Student: What surface does this minibinder cover on its target, a DUF3168 domain-containing protein from Robiginitomaculaceae?

Target: MSDADQIQSVAKAIHTALTNDISIQSLLGNSPRLYDHVPEDPIYPYLSYGDMRSTDVGGDNRPMTSHALSLHIWSRYSGRAEIMQCLAAVIDALESETFILTDANLVSANILYTDHFRAPDGRTLHGLIRVNITTHSLEEA

Starting binder: SRAEEYDRQVRAVLEEAAEGASEDIRRVLRFIRGLHRIFAEASATGTARQKRVYAEDALSEIQWLFRFYGLDPRYYERIRAIIEEVARS

Co-folded model of the target and the binder:
């Protein structure tokens, strides 16, 4: 089964799209602060990747896979302007035609939900984006 | 409908969890309610396999939020029981 290969391909594509986006670079730094493993005492704002879950949405017939991933943005700006700008920039990057997969066909990229909250420490704002990427396998039947 | 009844049950649990909670926590609980609506809508037309996959996805995100925001895990367990019942039916 190629779910693991598709997960890796989707994760790489998301990372590449965010890394190369000018608005993301302006907000999260250049090279932008995008982490699988958040360093101790990170510079704000930054983005951390949540878990990805892949689901066969084509049933038994054919190779369409839904990949759901959460993206977390962390801001300590005084007010909501920074976190909202970061959320918008990430959404725009993922919905852009520059978002390209190499190991599978991109069928769609959708934002399932987005919101922001005050984190438990009382001073950090937490942005959350749930992204759904649907893929079709390249000629591997 | 069955999906509407399960949605009401989850909403009731979240309203109990919200009693006495700060506005910041109430906002997180409202977001969790929205996640459950996505599952409830998907499960209305899904096969048993699809319902189970959607239930696992929703519960994973909800559990993460409960742990990160320090929400009472007894409410998560009640939500889990409801969602798992929907996935079985």
């Amino acid at each position: 089964m190629s779910d693991a290969d598709q997960i890796q391909s989707v994760a790489k594509a998301i990372h590449t799209a965010l890394t190369n986006d000018i608005s993301i670079q302006s907000l999260l730094g250049n090279s932008p602060r995008l982490y699988d493993h958040v360093p101790e005492d990170p510079i704000y704002p930054y983005l951390s990747y949540g878990d990805m879950r892949s689901t066969d949405v084509g049933g038994d017939n054919r190779p369409m896979t839904s990949h759901a991933l959460s993206l977390h943005i962390w801001s300590r700006y005084s007010g909501r302007a920074e976190i909202m700008q970061c959320l918008a920039a990430v959404i725009d990057a993922l919905e852009s035609e520059t978002f390209i997969l190499t190991d599978a066909n991109l069928v769609s990229a959708n934002i399932l939900y987005t919101d922001h909250f005050r984190a438990p420490d009382g001073r950090t704002l937490h942005g959350l984006i749930r992204v759904n990427i649907t893929t079709h396998s390249l000629e591997e039947a | 409908s069955r999906a509407e009844e399960y949605d009401r049950q989850v909403r009731a649990v979240l309203e109990e969890a919200a009693e006495g909670a700060s506005e910041d926590i109430r906002r997180v609980l409202r977001f969790i309610r929205g996640l459950h609506r996505i599952f409830a809508e998907a499960s209305a037309t899904g096969t048993a396999r699809q319902k189970r996959v959607y239930a696992e996805d929703a519960l994973s995100e909800i559990q993460w939020l409960f742990r990160f925001y320090g929400l009472d895990p007894r409410y998560y367990e009640r939500i889990r029981a409801i969602i798992e019942e929907v996935a079985r039916s």

Tutor: Its second and third helices lie across the target's beta strands and an adjoining loop, a surface mixing aromatic and charged side chains. All structures and outcomes here are computed predictions, unverified by measurement. Each step changes the best design so far, called the parent.

Student: What does Ile38Tyr do in the binder's second helix?

Tutor: It is predicted to be neutral, so the parent stays. Isoleucine rests against target Tyr113, while tyrosine meets target Leu112, perhaps an even trade. Binder Asp57 also loses its salt bridge to target Arg53.

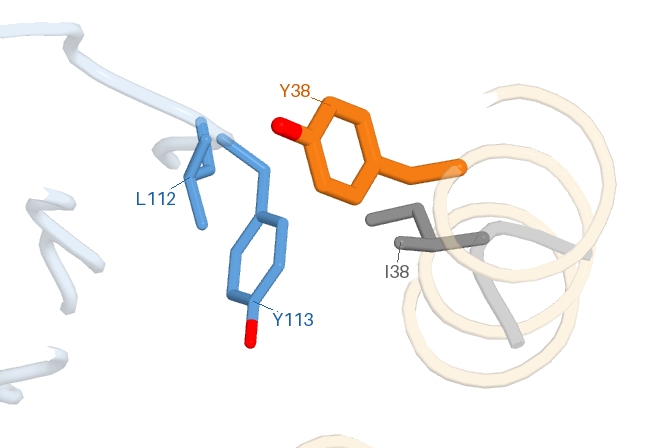
Ile38Tyr beside target Leu112 and Tyr113, with the old side chain gray, the new one orange and target residues blue. Dashes in these pictures mark polar contacts in a single prediction; only those that persist from model to model count as bonds in the text.

Student: And Glu56Trp, in the third helix?

Tutor: It ranks about the same and is not kept. A salt bridge to target Arg53 gives way to glancing contact with target Arg53 and Thr55, suggesting that this bridge is dispensable.

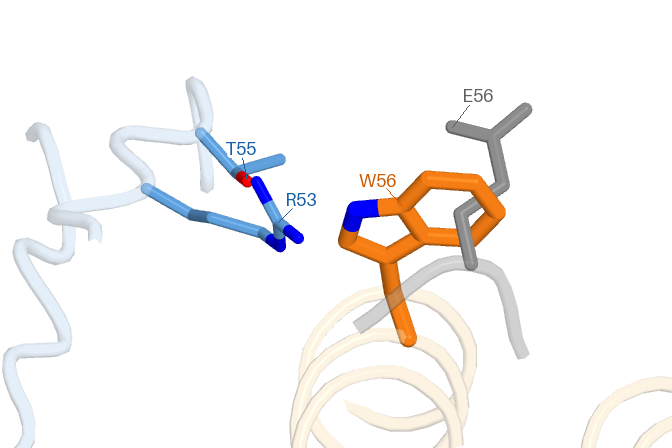
Glu56Trp with target Arg53 and Thr55.

Student: What about Arg27Asn?

Tutor: It comes out level, and arginine stays. Arginine pairs with target Asp115, hydrogen-bonds to the target's His116 backbone and leans on its Phe117. Asparagine only grazes that ring, and binder Asp57 loses its bridge to target Arg53. The contacts don't explain why these losses cost so little.

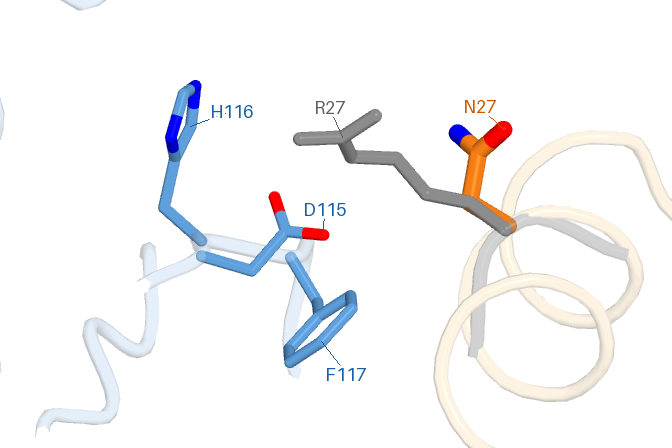
Arg27Asn with target Asp115, His116 and Phe117.

Student: How does Tyr69Met fare in the third helix?

Tutor: It ranks far worse. Tyrosine nestles against target Phe117, Pro120 and His126 and hydrogen-bonds to that histidine. Methionine has neither ring nor hydroxyl, which may be why the binder can no longer be placed reliably.

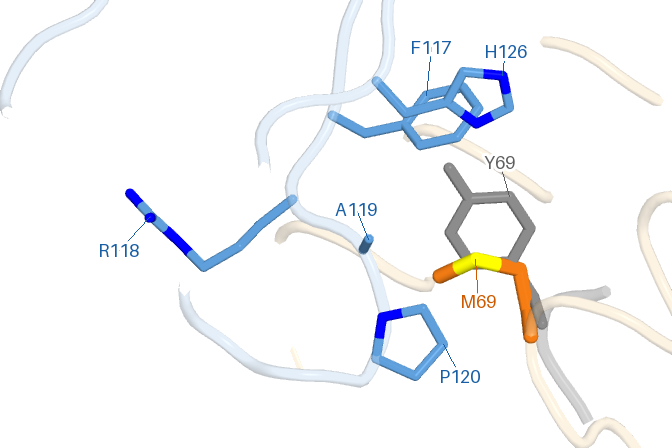
Tyr69Met with target Phe117, Pro120 and His126.

Student: And Tyr69Thr?

Tutor: It is predicted to be strongly deleterious, leaving the binding arrangement uncertain. Threonine has a hydroxyl, but is probably too short to reach target His126.

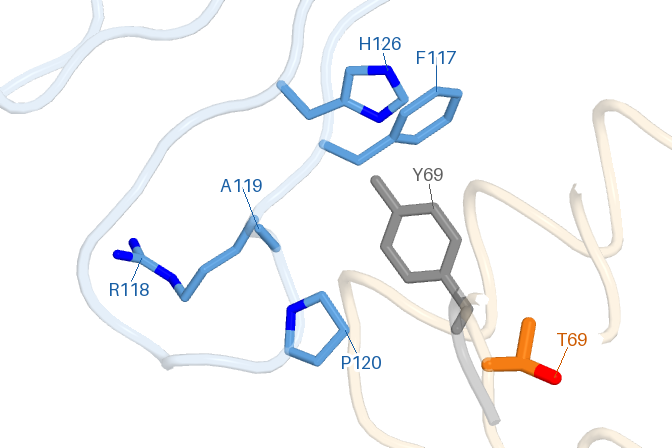
Tyr69Thr overlaid on the parent's pose, with target Phe117, Pro120 and His126.

Student: What happens with Tyr69Asp?

Tutor: It falls far behind, with no dependable placement. Aspartate would put a short, charged group where the ring meets target Phe117 and Pro120, probably a poor match for those nonpolar surfaces.

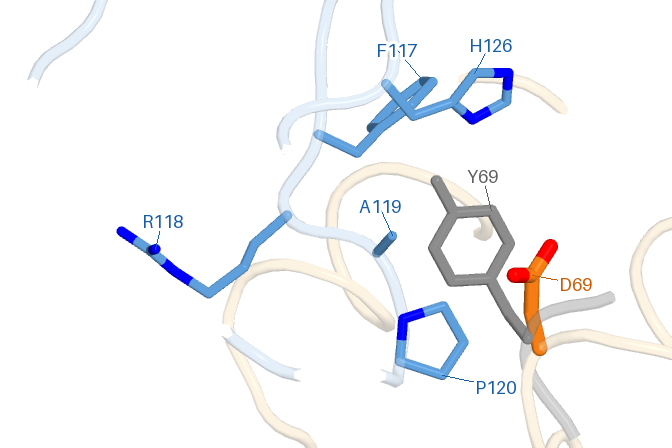
Tyr69Asp overlaid on the parent's pose, near target Phe117, Pro120 and His126.

Student: What does Leu35Lys do in the second helix?

Tutor: It is expected to reduce affinity. Leucine lies against target Tyr113, whereas lysine brings a positive charge near target Arg130, likely causing repulsion. New contacts from binder Gln50, Tyr54 and Ser60 do not make up the difference.

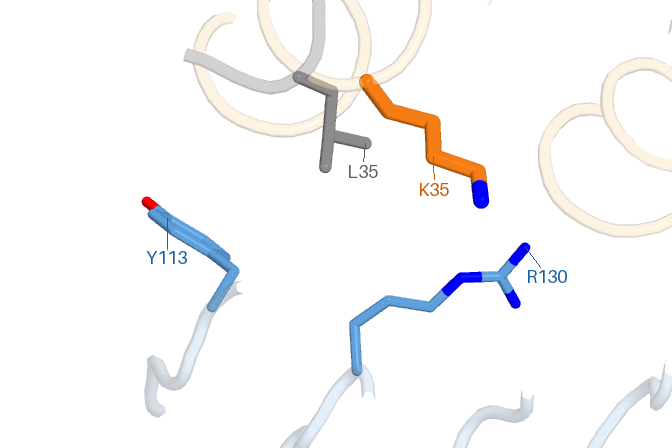
Leu35Lys with target Tyr113 and Arg130.

Student: And Asp24Tyr, in the same helix?

Tutor: It ranks far worse, without a trustworthy modelled complex. Aspartate sits against target Arg118, and a small acidic group may suit that positive neighbor better than a bulky ring.

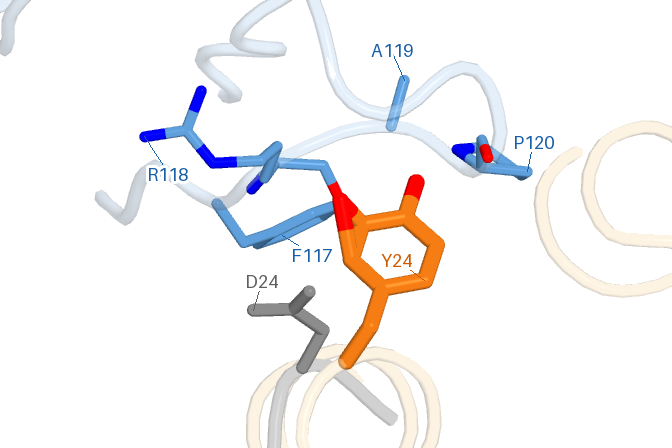
Asp24Tyr with target Phe117, Arg118, Ala119 and Pro120.

Student: What about Tyr69Phe?

Tutor: It is expected to reduce affinity sharply, and the binder's position becomes uncertain. Only the hydroxyl is removed, so tyrosine's hydrogen bond to target His126 appears to matter, with the ring alone insufficient.

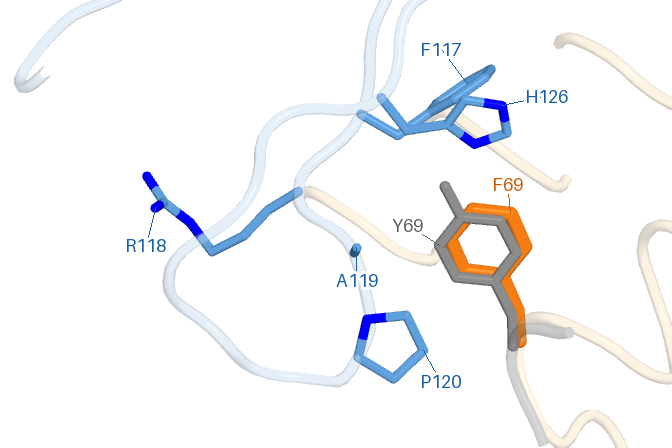
Tyr69Phe with target Phe117, Pro120 and His126.

Student: How does Val28Asp turn out?

Tutor: It comes out far behind in the prediction, with no reliable pose. This second-helix valine touches target Phe117. Burying a carboxylate there would probably strip away its water without supplying a polar partner.

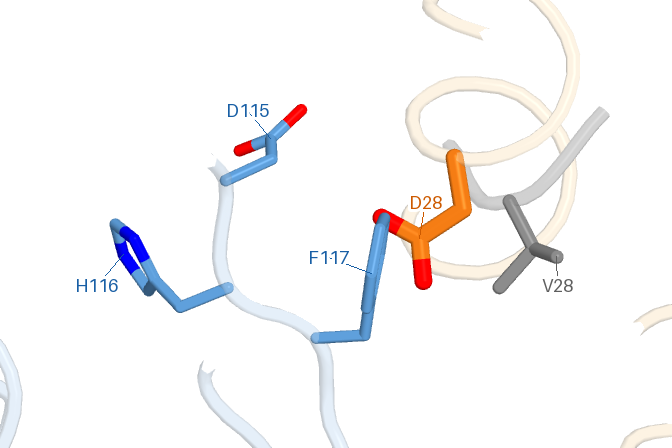
Val28Asp overlaid on the parent's pose, with target Asp115, His116 and Phe117.

Student: And Leu35Trp?

Tutor: It is predicted to be deleterious. Tryptophan lies against target Arg130 in place of leucine's contact with target Tyr113, although binder Gln50 gains a hydrogen bond to the target's Asp56 backbone. Taken with lysine, this suggests the site prefers a moderately sized nonpolar residue.

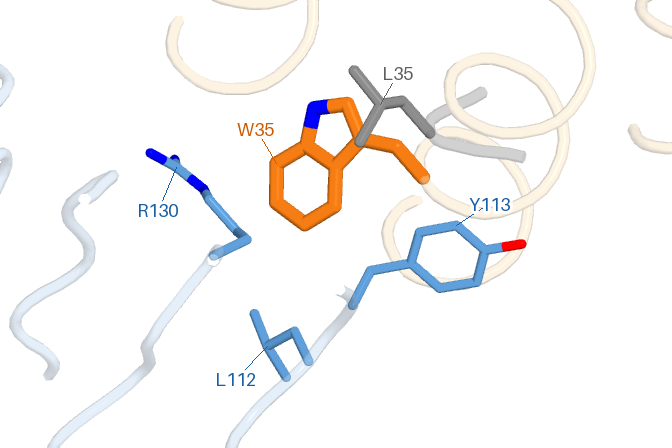
Leu35Trp with target Leu112, Tyr113 and Arg130.

Student: What does Asp57Trp do in the third helix?

Tutor: It ranks worse. Aspartate forms salt bridges with target Arg53 and Arg130. Tryptophan touches both, plus target Ala68, and binder Phe31, Gln50 and Tyr54 gain contacts. The added packing apparently cannot replace a negative charge between the arginines.

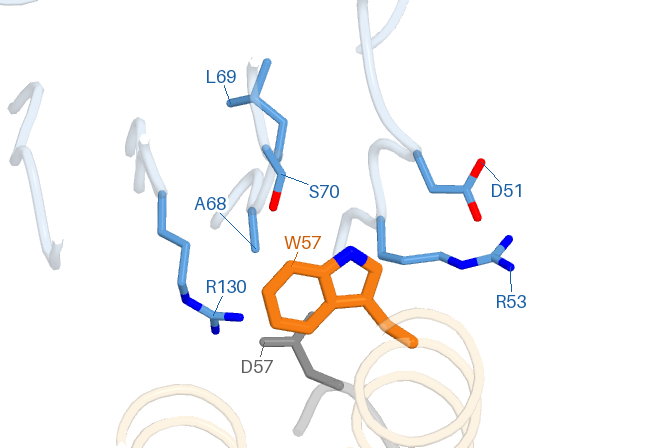
Asp57Trp with target Arg53, Ala68 and Arg130.

Student: And Tyr69Val?

Tutor: A large loss of affinity is predicted, with no convincing placement. Valine is nonpolar but lacks tyrosine's reach and its hydrogen bond to target His126, a likely explanation. The starting design is still the parent.

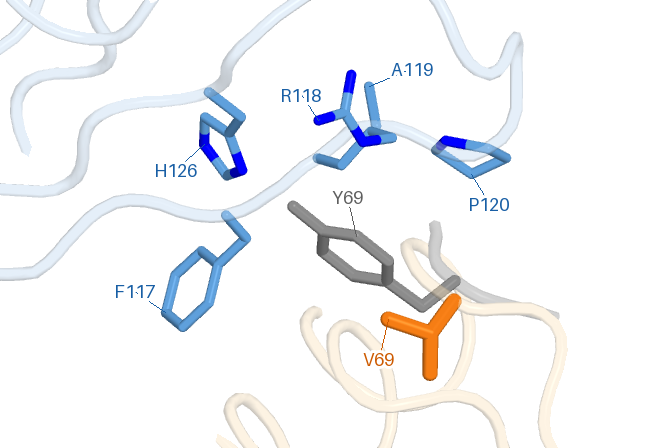
Tyr69Val overlaid on the parent's pose, beside target Phe117, Pro120 and His126.

Student: What about Val53Asn, in the third helix?

Tutor: It ranks better and becomes the parent. Both side chains rest on target Thr55, while binder Arg27 loses contact with target Phe117 and binder Asp57 loses its bridge to target Arg53. An amide may suit the polar threonine, but the contacts don't establish why it helps.

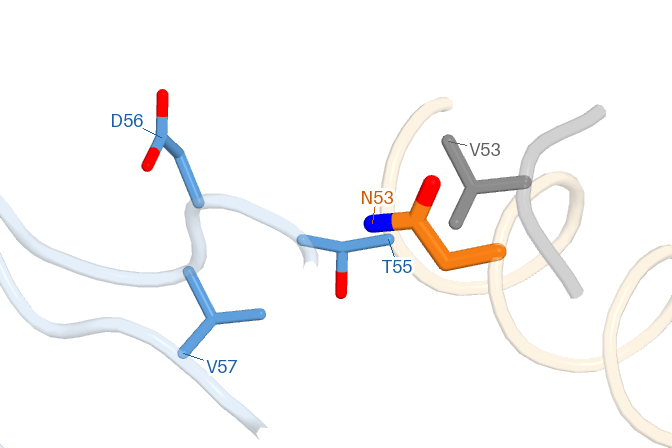
Val53Asn with target Thr55, Asp56 and Val57.

Student: How does Arg26Leu fare in the second helix?

Tutor: It is predicted to be beneficial and is carried forward. Neither residue touches the target consistently, so the effect is probably indirect, perhaps through how the helix sits. Binder Asp24 gains a hydrogen bond to the target's Arg118 backbone, and binder Arg27 and Phe31 gain contact with target Phe117 and Thr114, respectively. Binder Leu35 and Ile38 leave target Tyr113.

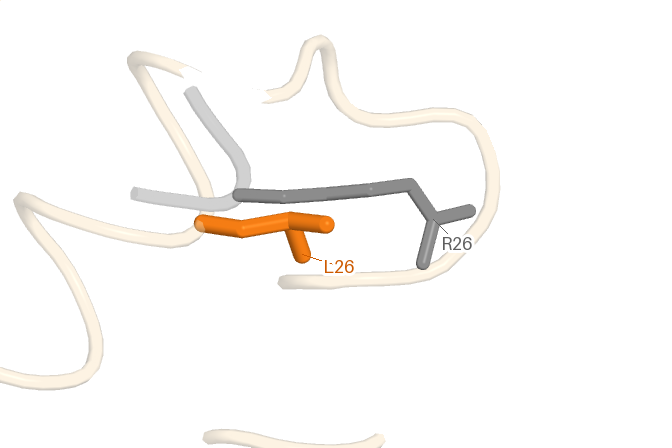
Arg26Leu, with no target residue near enough to draw.

Student: And Ile83Val, in the fourth helix?

Tutor: It ranks far worse, so isoleucine stays. Neither residue has a lasting target contact. Yet binder Asp24 and Phe31 lose their new contacts, and binder Leu35 loses one with target Arg130, while binder Ile38 returns to target Tyr113. Removing a carbon may loosen the binder's internal packing and shift its binding face.

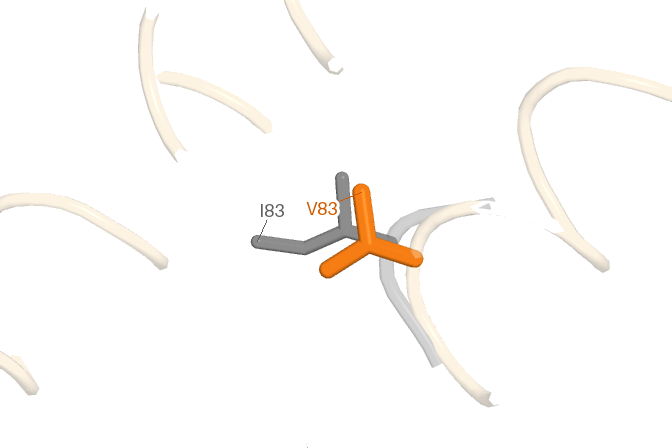
Ile83Val, with no target residue close enough to show.

Student: What does Gly34Ala do in the second helix?

Tutor: It comes out ahead and is kept. Glycine only brushes target Tyr113, whereas alanine's methyl group settles against the ring. Alanine also favors helices, so both effects may contribute. Binder Arg27 gains packing against target Asp115, though it also approaches the like-charged target Arg80.

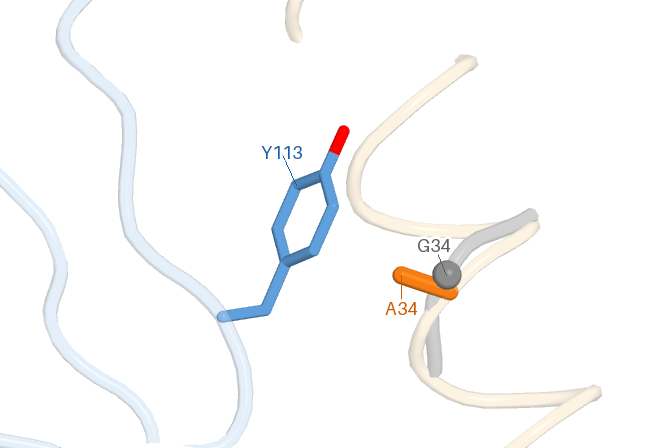
Gly34Ala with target Tyr113.

Student: Which design is best overall?

Tutor: The one combining Val53Asn, Arg26Leu and Gly34Ala. It ranks far better than the start, and its interface is predicted with confidence.

Final binder: SRAEEYDRQVRAVLEEAAEGASEDILRVLRFIRALHRIFAEASATGTARQKRNYAEDALSEIQWLFRFYGLDPRYYERIRAIIEEVARS

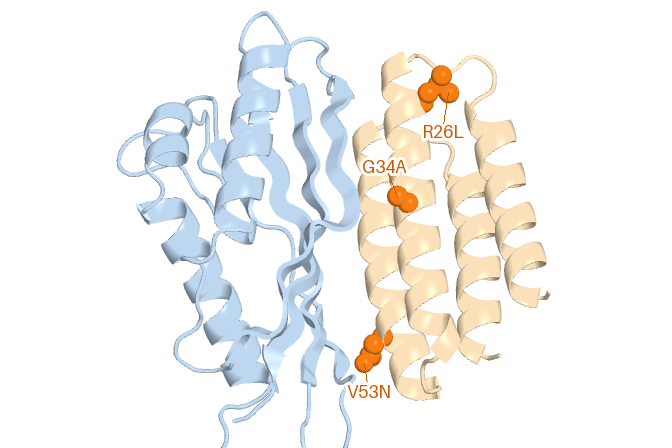
The final complex, with the target pale blue, the binder pale orange and the side chains from Arg26Leu, Gly34Ala and Val53Asn as orange spheres.

Student: So what does this target want from a binder?

Tutor: The predictions favor nonpolar cover for its aromatic residues: binder Val28 on target Phe117, binder Ala34 on target Tyr113, and binder Phe31 across both. Binder Trp64 and Phe68 cover the area around target Trp74, although they, like Phe31, are never varied. Binder position 69 favors tyrosine, with its ring against target Phe117 and Pro120 and a hydrogen bond to target His126.

Among polar contacts, they favor an acid at binder 57 facing target Arg130, which the unvaried binder Glu61 also engages, along with binder Asp24 beside target Arg118 and binder Asn53 on target Thr55. Away from the interface, binder Leu26 and Ile83 are preferred.

In the binder, the predictions argue against replacing Tyr69, adding negative charge at 28 or positive charge at 35, shortening Ile83, and putting bulky rings at 24, 35 or 57, even when new contacts appear.